# A minibinder on the strands of a PH domain

The surface covered by this binder was a stretch of β-strands and adjoining loops on a PH domain-containing protein from Bhargavaea. It presented aromatic and small nonpolar side chains, several arginines and some accessible backbone. The binder, a helical miniprotein of 69 residues, lay across it with helices 1 and 3.

Target sequence: MTGWEQAMAIIRYIRTERSIRRLQQRAEDVECELILTENAVISSEREFPLAKVWDMSSRAATSRCWFLYLHTDEGVFAFRTEEQPEGFIGIYKSMKK

Starting binder sequence: MSALERATEKYFEMDDQMYDIVEKSKDKETALRKVDEVAQKYEKEVPGNPHRNVLQTFIFLIEYVFDNN

This is the structural model for those sequences.
């Protein structure tokens, strides 16, 4: 692999994948990473150029779980985290000054 | 209001509907059906972001409410 990426922050999130097996839906939780670099926010499914991410916010879901929201030119994307997202968001906001 | 601000507003309007559904549904099956219906409507209105992350957050909440009690 050529080059390297500078991760300024990383937070893990859970993605539930739904599938059909034996004529029934089933769901599986997959642990993924949301990676903040100097140029982008990178999820398991796509890359969001930092210029297109104009805000980041969160909401407590339960006592141990949060939703982290990316506000982007293409809408809001939600990520369920089991780590407090305030540190990740803080690093993002310090970069967008 | 810009298109970006309107898309964000639509997301959080959907988000509010989902929380109402979780609070007011009498059982898990009803809650799951209703959030799926709202998610489908949202996808038609904002097709650039039809993704499982949104539905997954509310499926998680439904399971938390109905399976942990």
């Amino acid at each position: 692999m050529t080059g390297w990426e500078q991760a300024m922050a990383i937070i893990r999130y859970i993605r539930t994948e739904r599938s059909i097996r034996r004529l029934q839906q089933r769901a599986e939780d997959v642990e993924c990473e949301l990676i903040l670099t100097e140029n982008a926010v990178i999820s398991s499914e796509r890359e969001f150029p930092l210029a297109k991410v104009w805000d980041m916010s969160s909401r407590a879901a339960t006592s141990r779980c949060w939703f982290l929201y990316l506000h982007t030119d293409e809408g809001v994307f939600a990520f369920r985290t089991e780590e407090q997202p305030e540190g990740f968001i803080g690093i993002y906001k310090s970069m967008k000054k | 209001m810009s298109a970006l601000e309107r898309a964000t507003e639509k997301y959080f309007e959907m988000d509010d509907q989902m929380y109402d559904i979780v609070e007011k549904s009498k059982d898990k099956e009803t809650a799951l059906r209703k959030v799926d219906e709202v998610a489908q409507k949202y996808e038609k209105e904002v097709p650039g972001n039809p993704h499982r992350n949104v539905l997954q957050t509310f499926i998680f909440l439904i399971e938390y409410v109905f399976d942990n009690n």

Nothing was measured at the bench; all structures and effects on binding were computed. Each mutant was compared with the baseline, meaning the best design up to that point. Target residues are labelled as such throughout, and all others belong to the binder.

## The strand backbone and the area around target R59

With the starting design as the baseline, N53→V lowered predicted affinity for the target. N53, on helix 3, had formed a hydrogen bond with the backbone of target A78, whereas the valine mutant could not be placed reliably on the target. Valine has no polar side-chain group and is less suited to helices than many residues. Losing the bond was a plausible cause, though the uncertain structure left this an inference. Asparagine stayed.

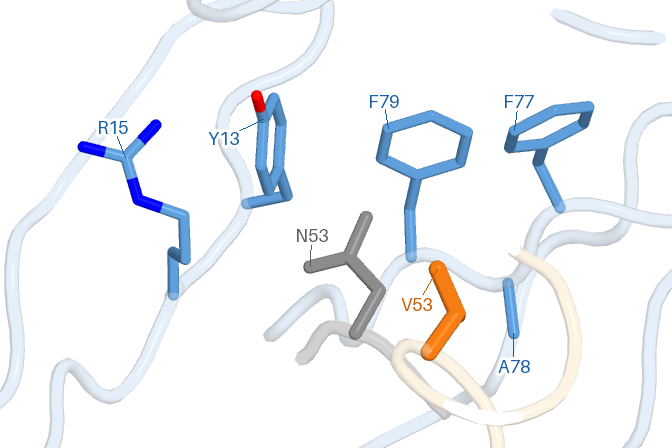
N53→V laid onto the earlier design's pose near target F77, A78 and F79, with the old side chain in gray, the new one in orange and target residues in blue. Dashes in these pictures mark polar contacts in a single prediction; the text goes by what most predictions agree on, which may be fewer bonds.

When Y19→F was introduced on helix 1, the prediction was much tighter binding. Tyrosine had rested against target R59, while phenylalanine kept that contact and also reached target A61 and F67. Elsewhere, D15 settled against target Y69 and F58 against target F67, and F60 left target T62. Removing the hydroxyl probably let the ring sit closer to the nonpolar surface without burying an unpaired polar group. This mutant became the baseline.

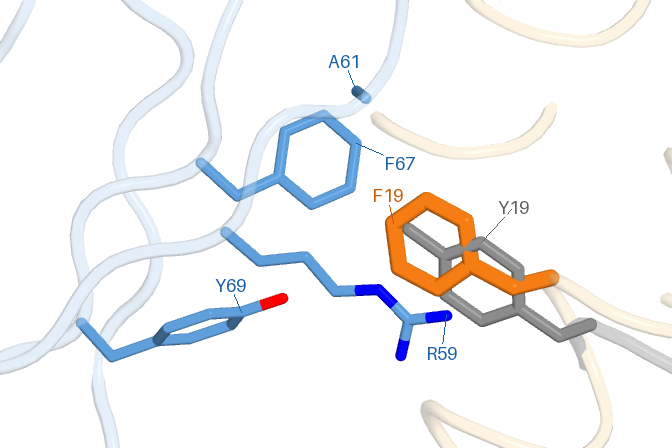
Y19→F beside target R59, A61, F67 and Y69.

## Helix 3 and the neighbouring helix 2

For the Y64→E mutant, the computed verdict was a roughly equivalent binder. Y64, near the end of helix 3, had leaned on target T62, and glutamate found no lasting partner. The ring's contact therefore seemed to contribute little. The mutation was not kept.

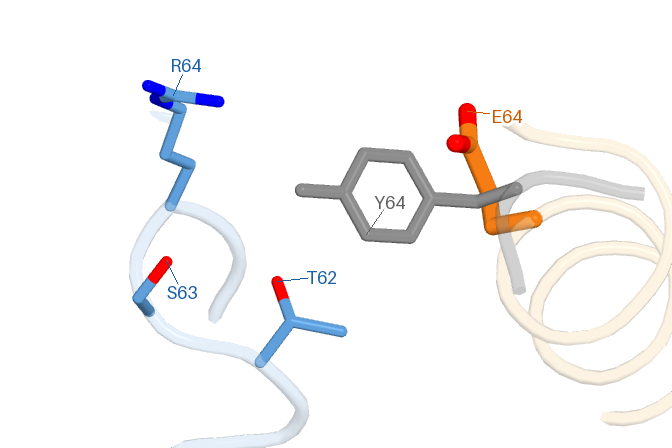
Y64→E near target T62, S63 and R64.

D36→M made predicted binding little different. Neither side chain at this helix 2 position held a steady contact with the target, but the binder shifted. N49 and N53 came against target F77 and P50 against target G75, while T8, I59 and F60 parted from target W54, R18 and R80, respectively. The rearrangement brought no clear net benefit, and D36 remained.

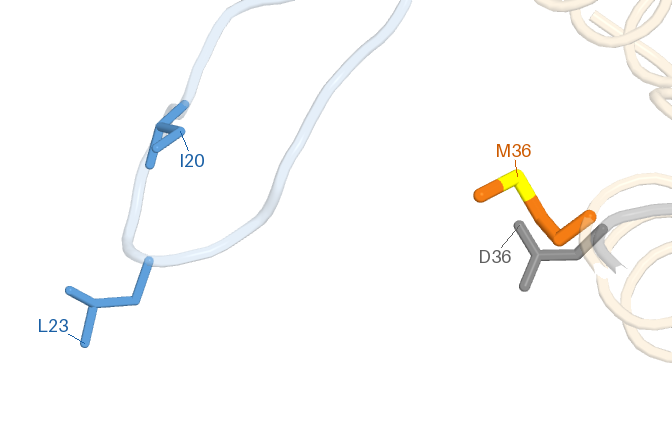
D36→M with target I20 and L23.

The modelled affinity of the V54→L mutant, set against the baseline, came out far ahead. Valine on helix 3 had made no stable target contact, and leucine only grazed target A78. The binder moved, so that Y11 gained a hydrogen bond to the backbone of target A78, N49 met target F77 and P50 met target G75. L4 and T8 left target W54, and I59 left target R18.

These contacts did not readily explain so large a gain, since several of the same changes had accompanied D36→M. Leucine favors a helix more than β-branched valine does, and it may have steadied helix 3 or improved its seating. L54 was carried forward with F19.

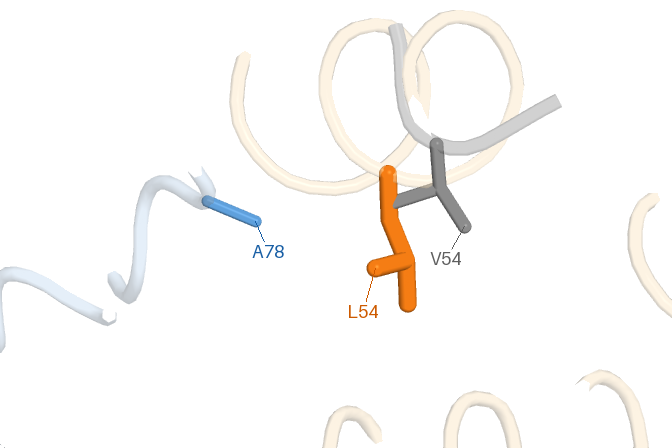
V54→L beside target A78.

Against this new baseline, F60→D raised predicted affinity. In the shifted pose, F60 on helix 3 had lain against target R15 and T16. Aspartate stayed in contact with target T16, formed a hydrogen bond to its backbone and made a salt bridge with target R18. A carboxylate appeared to suit this patch of exposed backbone and positive charge better than a nonpolar ring did. D60 joined the baseline.

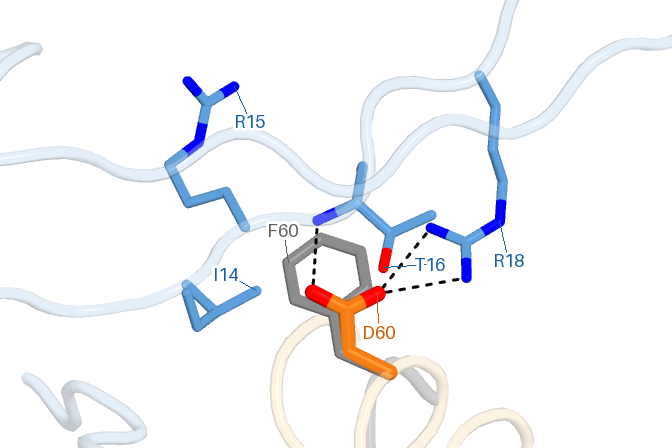
F60→D beside target R15, T16 and R18.

With Y64→Q introduced, modelled binding held about steady. Tyrosine by now lay against target C65 and R80, and glutamine replaced that packing with a hydrogen bond to target R80. Either the interactions were of similar worth or, as the earlier glutamate suggested, the position mattered little. Y64 was retained.

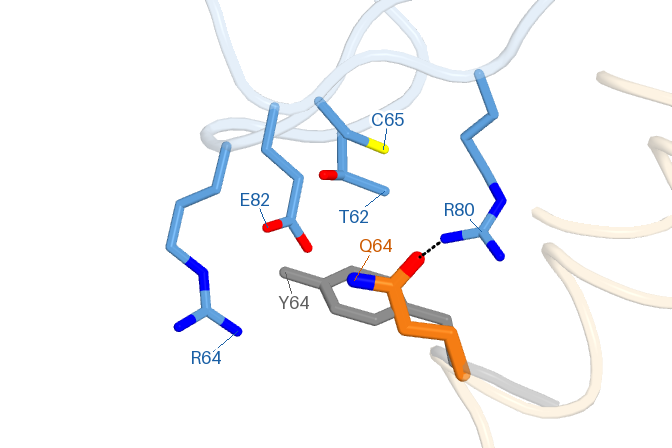
Y64→Q near target T62, C65, R80 and E82.

The predicted verdict on D60→E was a comparable binder. The longer acid kept the hydrogen bond to the backbone of target T16 and lay against target R15 and T16, but lacked the salt bridge with target R18. That ion pair thus seemed replaceable. What the acids shared, a backbone hydrogen bond and a negative charge near arginines, more likely explained their advantage over phenylalanine. D60 stayed.

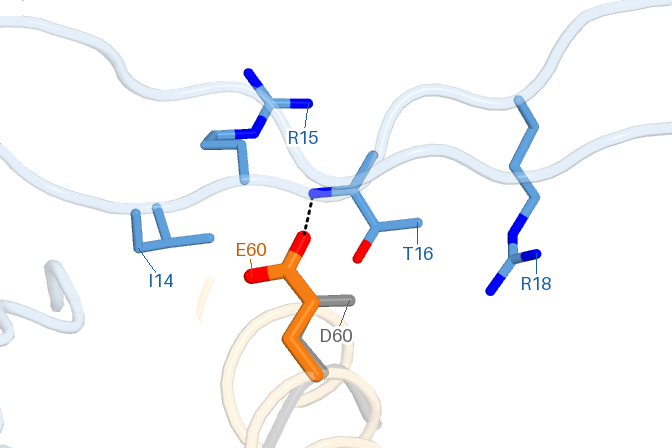
D60→E beside target R15, T16 and R18.

## Around target Y69 and out to the periphery

Y11→F made no appreciable difference to computed binding. Y11, on helix 1, had covered target Y69 and V76 while hydrogen bonding to the backbone of target V76 and A78. Phenylalanine preserved the packing without those bonds. N49 also gained a hydrogen bond to target E74, and D15 lost its salt bridge with target R59. The ring appeared to matter more than its hydroxyl, and the baseline was unchanged.

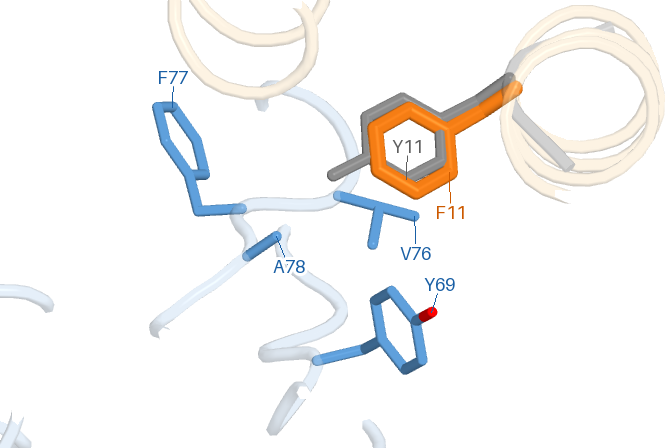
Y11→F beside target Y69, V76, F77 and A78.

The expected affinity of the Y64→L mutant came out about even with the baseline. Leucine only brushed target C65 and R80, where tyrosine had packed, and L61 lost its contact with target R80. Acidic, amide and aliphatic replacements had now all been tolerated, suggesting a permissive edge of the interface. Leucine was not adopted.

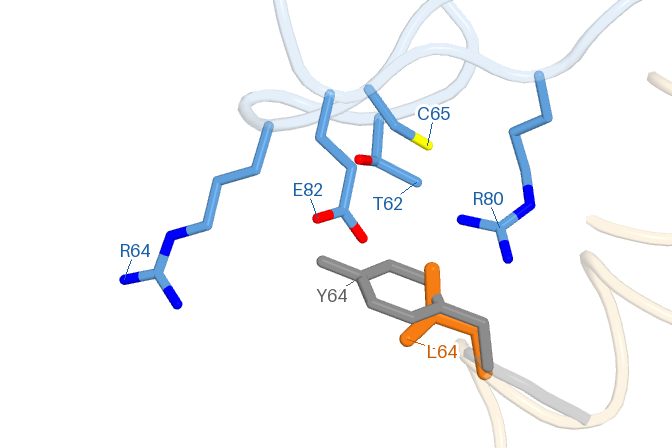
Y64→L near target T62, C65 and R80.

D15→A kept predicted affinity close to baseline. D15, on helix 1, had formed a salt bridge with target R59 and had both touched and hydrogen bonded to target Y69. Alanine retained only a glancing contact with that ring, while N49 gained a hydrogen bond to target E74. The aspartate's polar bonds may have barely repaid the cost of shedding water, or alanine's preference for helices may have offset their loss. D15 remained.

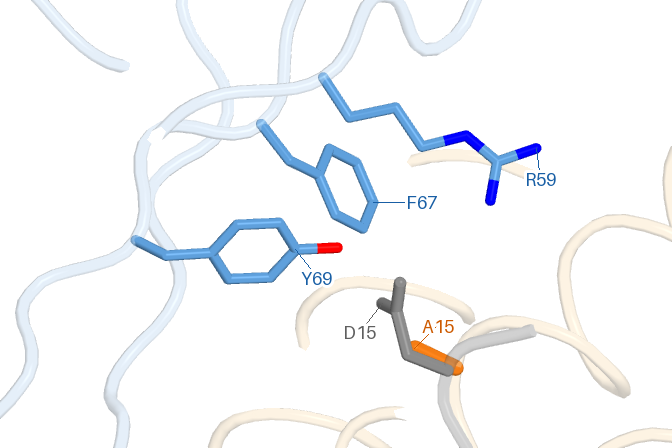
D15→A beside target R59, F67 and Y69.

Introducing Y11→I led to looser predicted binding. Isoleucine still touched target V76 but lost target Y69 and the backbone hydrogen bonds. T8, N49 and P50 also came away from target V76, F77 and G75, respectively, although L4 reached target W54 and T57 bonded to the backbone of target A78. Phenylalanine had managed without the hydrogen bonds, so the likelier cause was the loss of a flat ring spanning target Y69 and V76. The mutation was dropped.

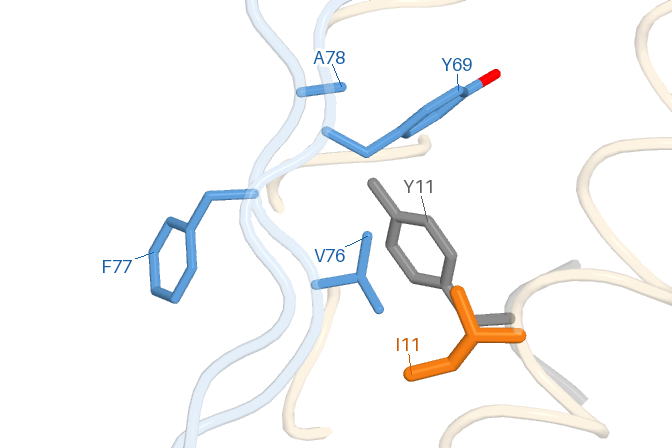
Y11→I beside target Y69, V76, F77 and A78.

For E43→R, the modelled verdict was an essentially equivalent binder. This helix 2 position had no persistent target contact with either charge, which fitted the lack of effect. The salt bridge from D15 to target R59 disappeared, again without evident cost. E43 was kept.

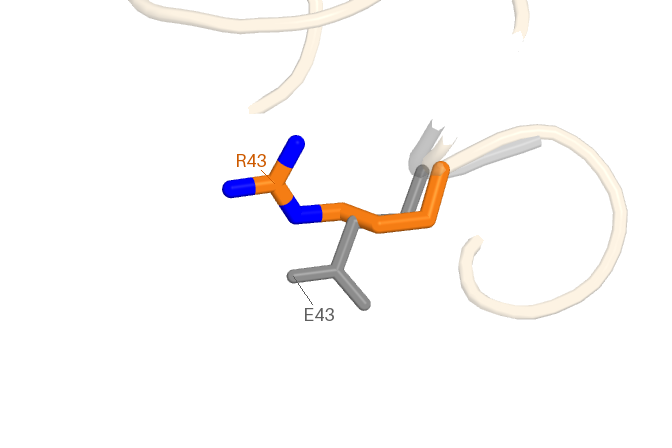
E43→R, with no target residue close enough to be drawn.

F19→Q left predicted binding much the same. Phenylalanine had rested on target R59, A61 and F67. Glutamine gave up target F67 but still lay along target R59, and it hydrogen bonded to that arginine and to the backbone of target A61. N49 gained a hydrogen bond to target E74 and P50 packed against the same residue, while D16 lost its salt bridge with target R59.

Polar bonds apparently could stand in for ring packing here. Phenylalanine and glutamine both reached target A61, which the original tyrosine had not done. F19 stayed in the baseline.

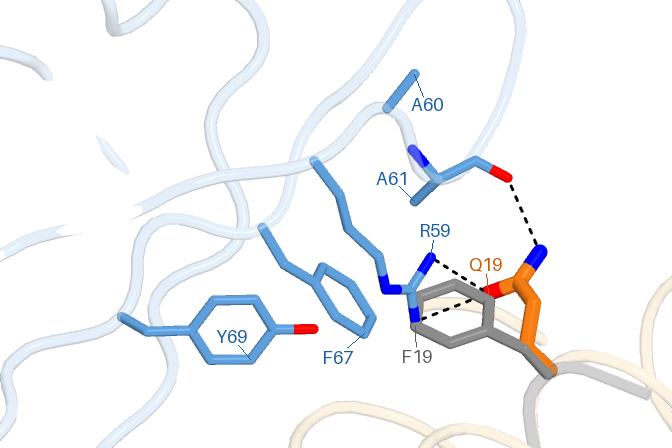
F19→Q beside target R59, A60, A61 and F67.

## The patch from target Y69 to A78

Set against the baseline, the computed affinity of the F12→I mutant came out far behind. F12, on helix 1, had nestled among target Y69, H71 and V76, and isoleucine maintained none of those contacts. Hydrophobicity alone seemed insufficient, probably because the shorter, branched side chain lacked the reach and flat face needed to meet the target's rings. F12 was retained.

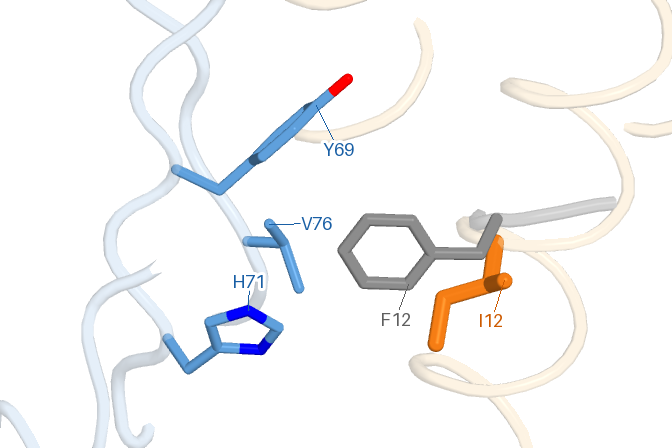
F12→I beside target Y69, H71 and V76.

Y11→W held predicted affinity at about the baseline level. Tryptophan preserved the packing on target Y69 and V76 and the bond to the backbone of target V76. It extended over target F77 and A78, though without tyrosine's bond to the latter. N49 bonded to target E74, P50 touched it too, and D15 lost its salt bridge with target R59. The result supported a preference for an aromatic ring, with no evident reward for a larger one. Y11 stayed.

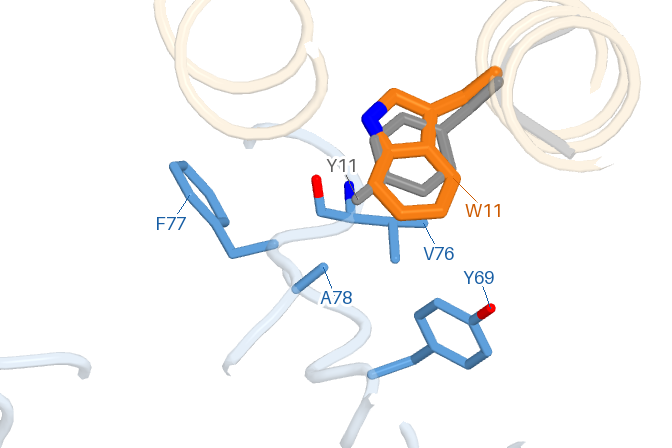
Y11→W beside target Y69, V76, F77 and A78.

When D15→I was introduced, modelled binding became much looser. Isoleucine touched target Y69 but could not reproduce the hydrogen bond to it or the salt bridge with target R59. Alanine had given up those bonds harmlessly, so their loss alone was an unlikely explanation.

More telling was that Y11 lost its packing on target Y69 and its bond to the backbone of target A78, and met target G75 instead. T8 left target V76, while L4 reached target W54 and L54 reached target Y69. The bulky β-branched side chain may have crowded this region and displaced Y11, a helical turn away. The mutation was not carried forward.

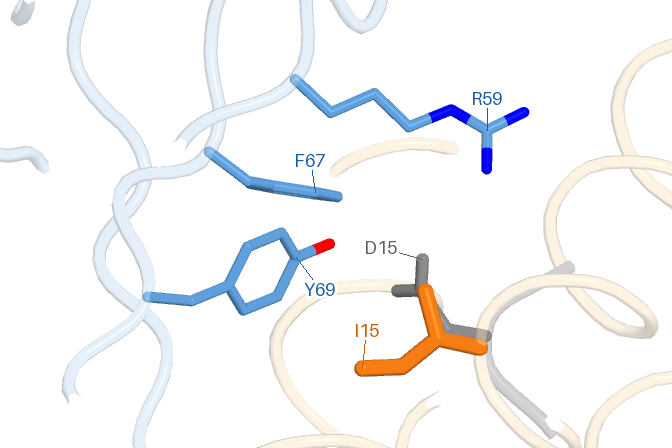
D15→I beside target R59, F67 and Y69.

P50→Y made predicted binding weaker. Proline, near the start of helix 3, had fitted against target G75 and F77, whereas tyrosine lay on target E74 and G75. N49 also lost target F77, and Y11 lost its bond to the backbone of target A78. The compact, rigid proline probably helped this end of the helix sit close to the strand in a way the large ring could not. P50 remained.

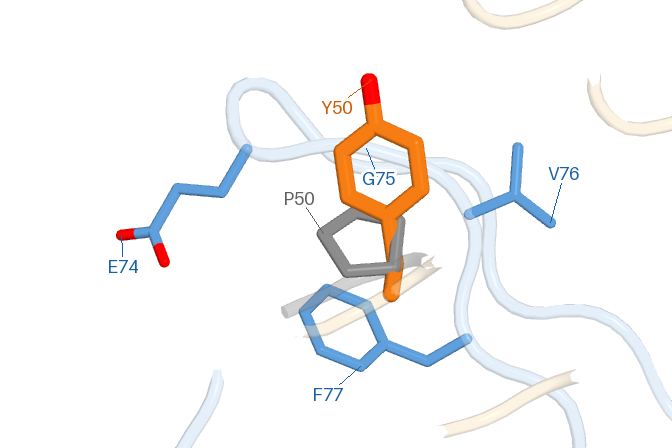
P50→Y beside target E74, G75, V76 and F77.

## The interface as a whole

The best design combined Y19→F, V54→L and F60→D. It was predicted to bind far better than the starting design, and its interface was modelled with confidence.

Final binder sequence: MSALERATEKYFEMDDQMFDIVEKSKDKETALRKVDEVAQKYEKEVPGNPHRNLLQTFIDLIEYVFDNN

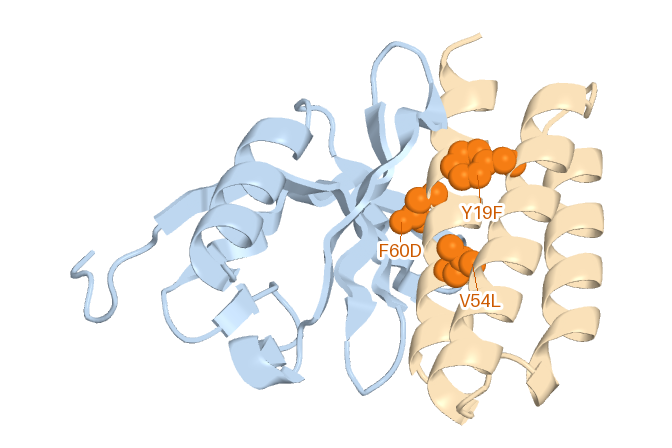
The whole final complex, with the target in pale blue, the binder in pale orange and the side chains changed by Y19→F, V54→L and F60→D as orange spheres.

On helix 1, the predictions favored aromatic rings over target Y69, H71 and V76, with phenylalanine at position 12 and tyrosine, phenylalanine or tryptophan at 11. Position 15 accepted a small residue, aspartate or alanine, with or without a salt bridge. Position 19 did best with a side chain that reached target A61 as well as target R59, whether by phenylalanine's packing or glutamine's hydrogen bonds.

On helix 3, they favored proline at 50 against target G75 and F77, asparagine at 53 to bond with the backbone of target A78, and leucine over valine at 54. Position 60 called for an acid facing the backbone of target T16 and the nearby arginines. T57, F58 and L61 covered target F67 but were not varied, while position 64 and the helix 2 positions 36 and 43 were indifferent to the changes tried.

The choices to avoid, according to the predictions, were isoleucine at 11, 12 or 15, valine at 53 or 54, tyrosine at 19 or 50, and phenylalanine at 60. Overall, the modelled target preferred flat rings on its aromatic patch, room for those rings to settle, and polar partners for its backbone at target T16 and A78.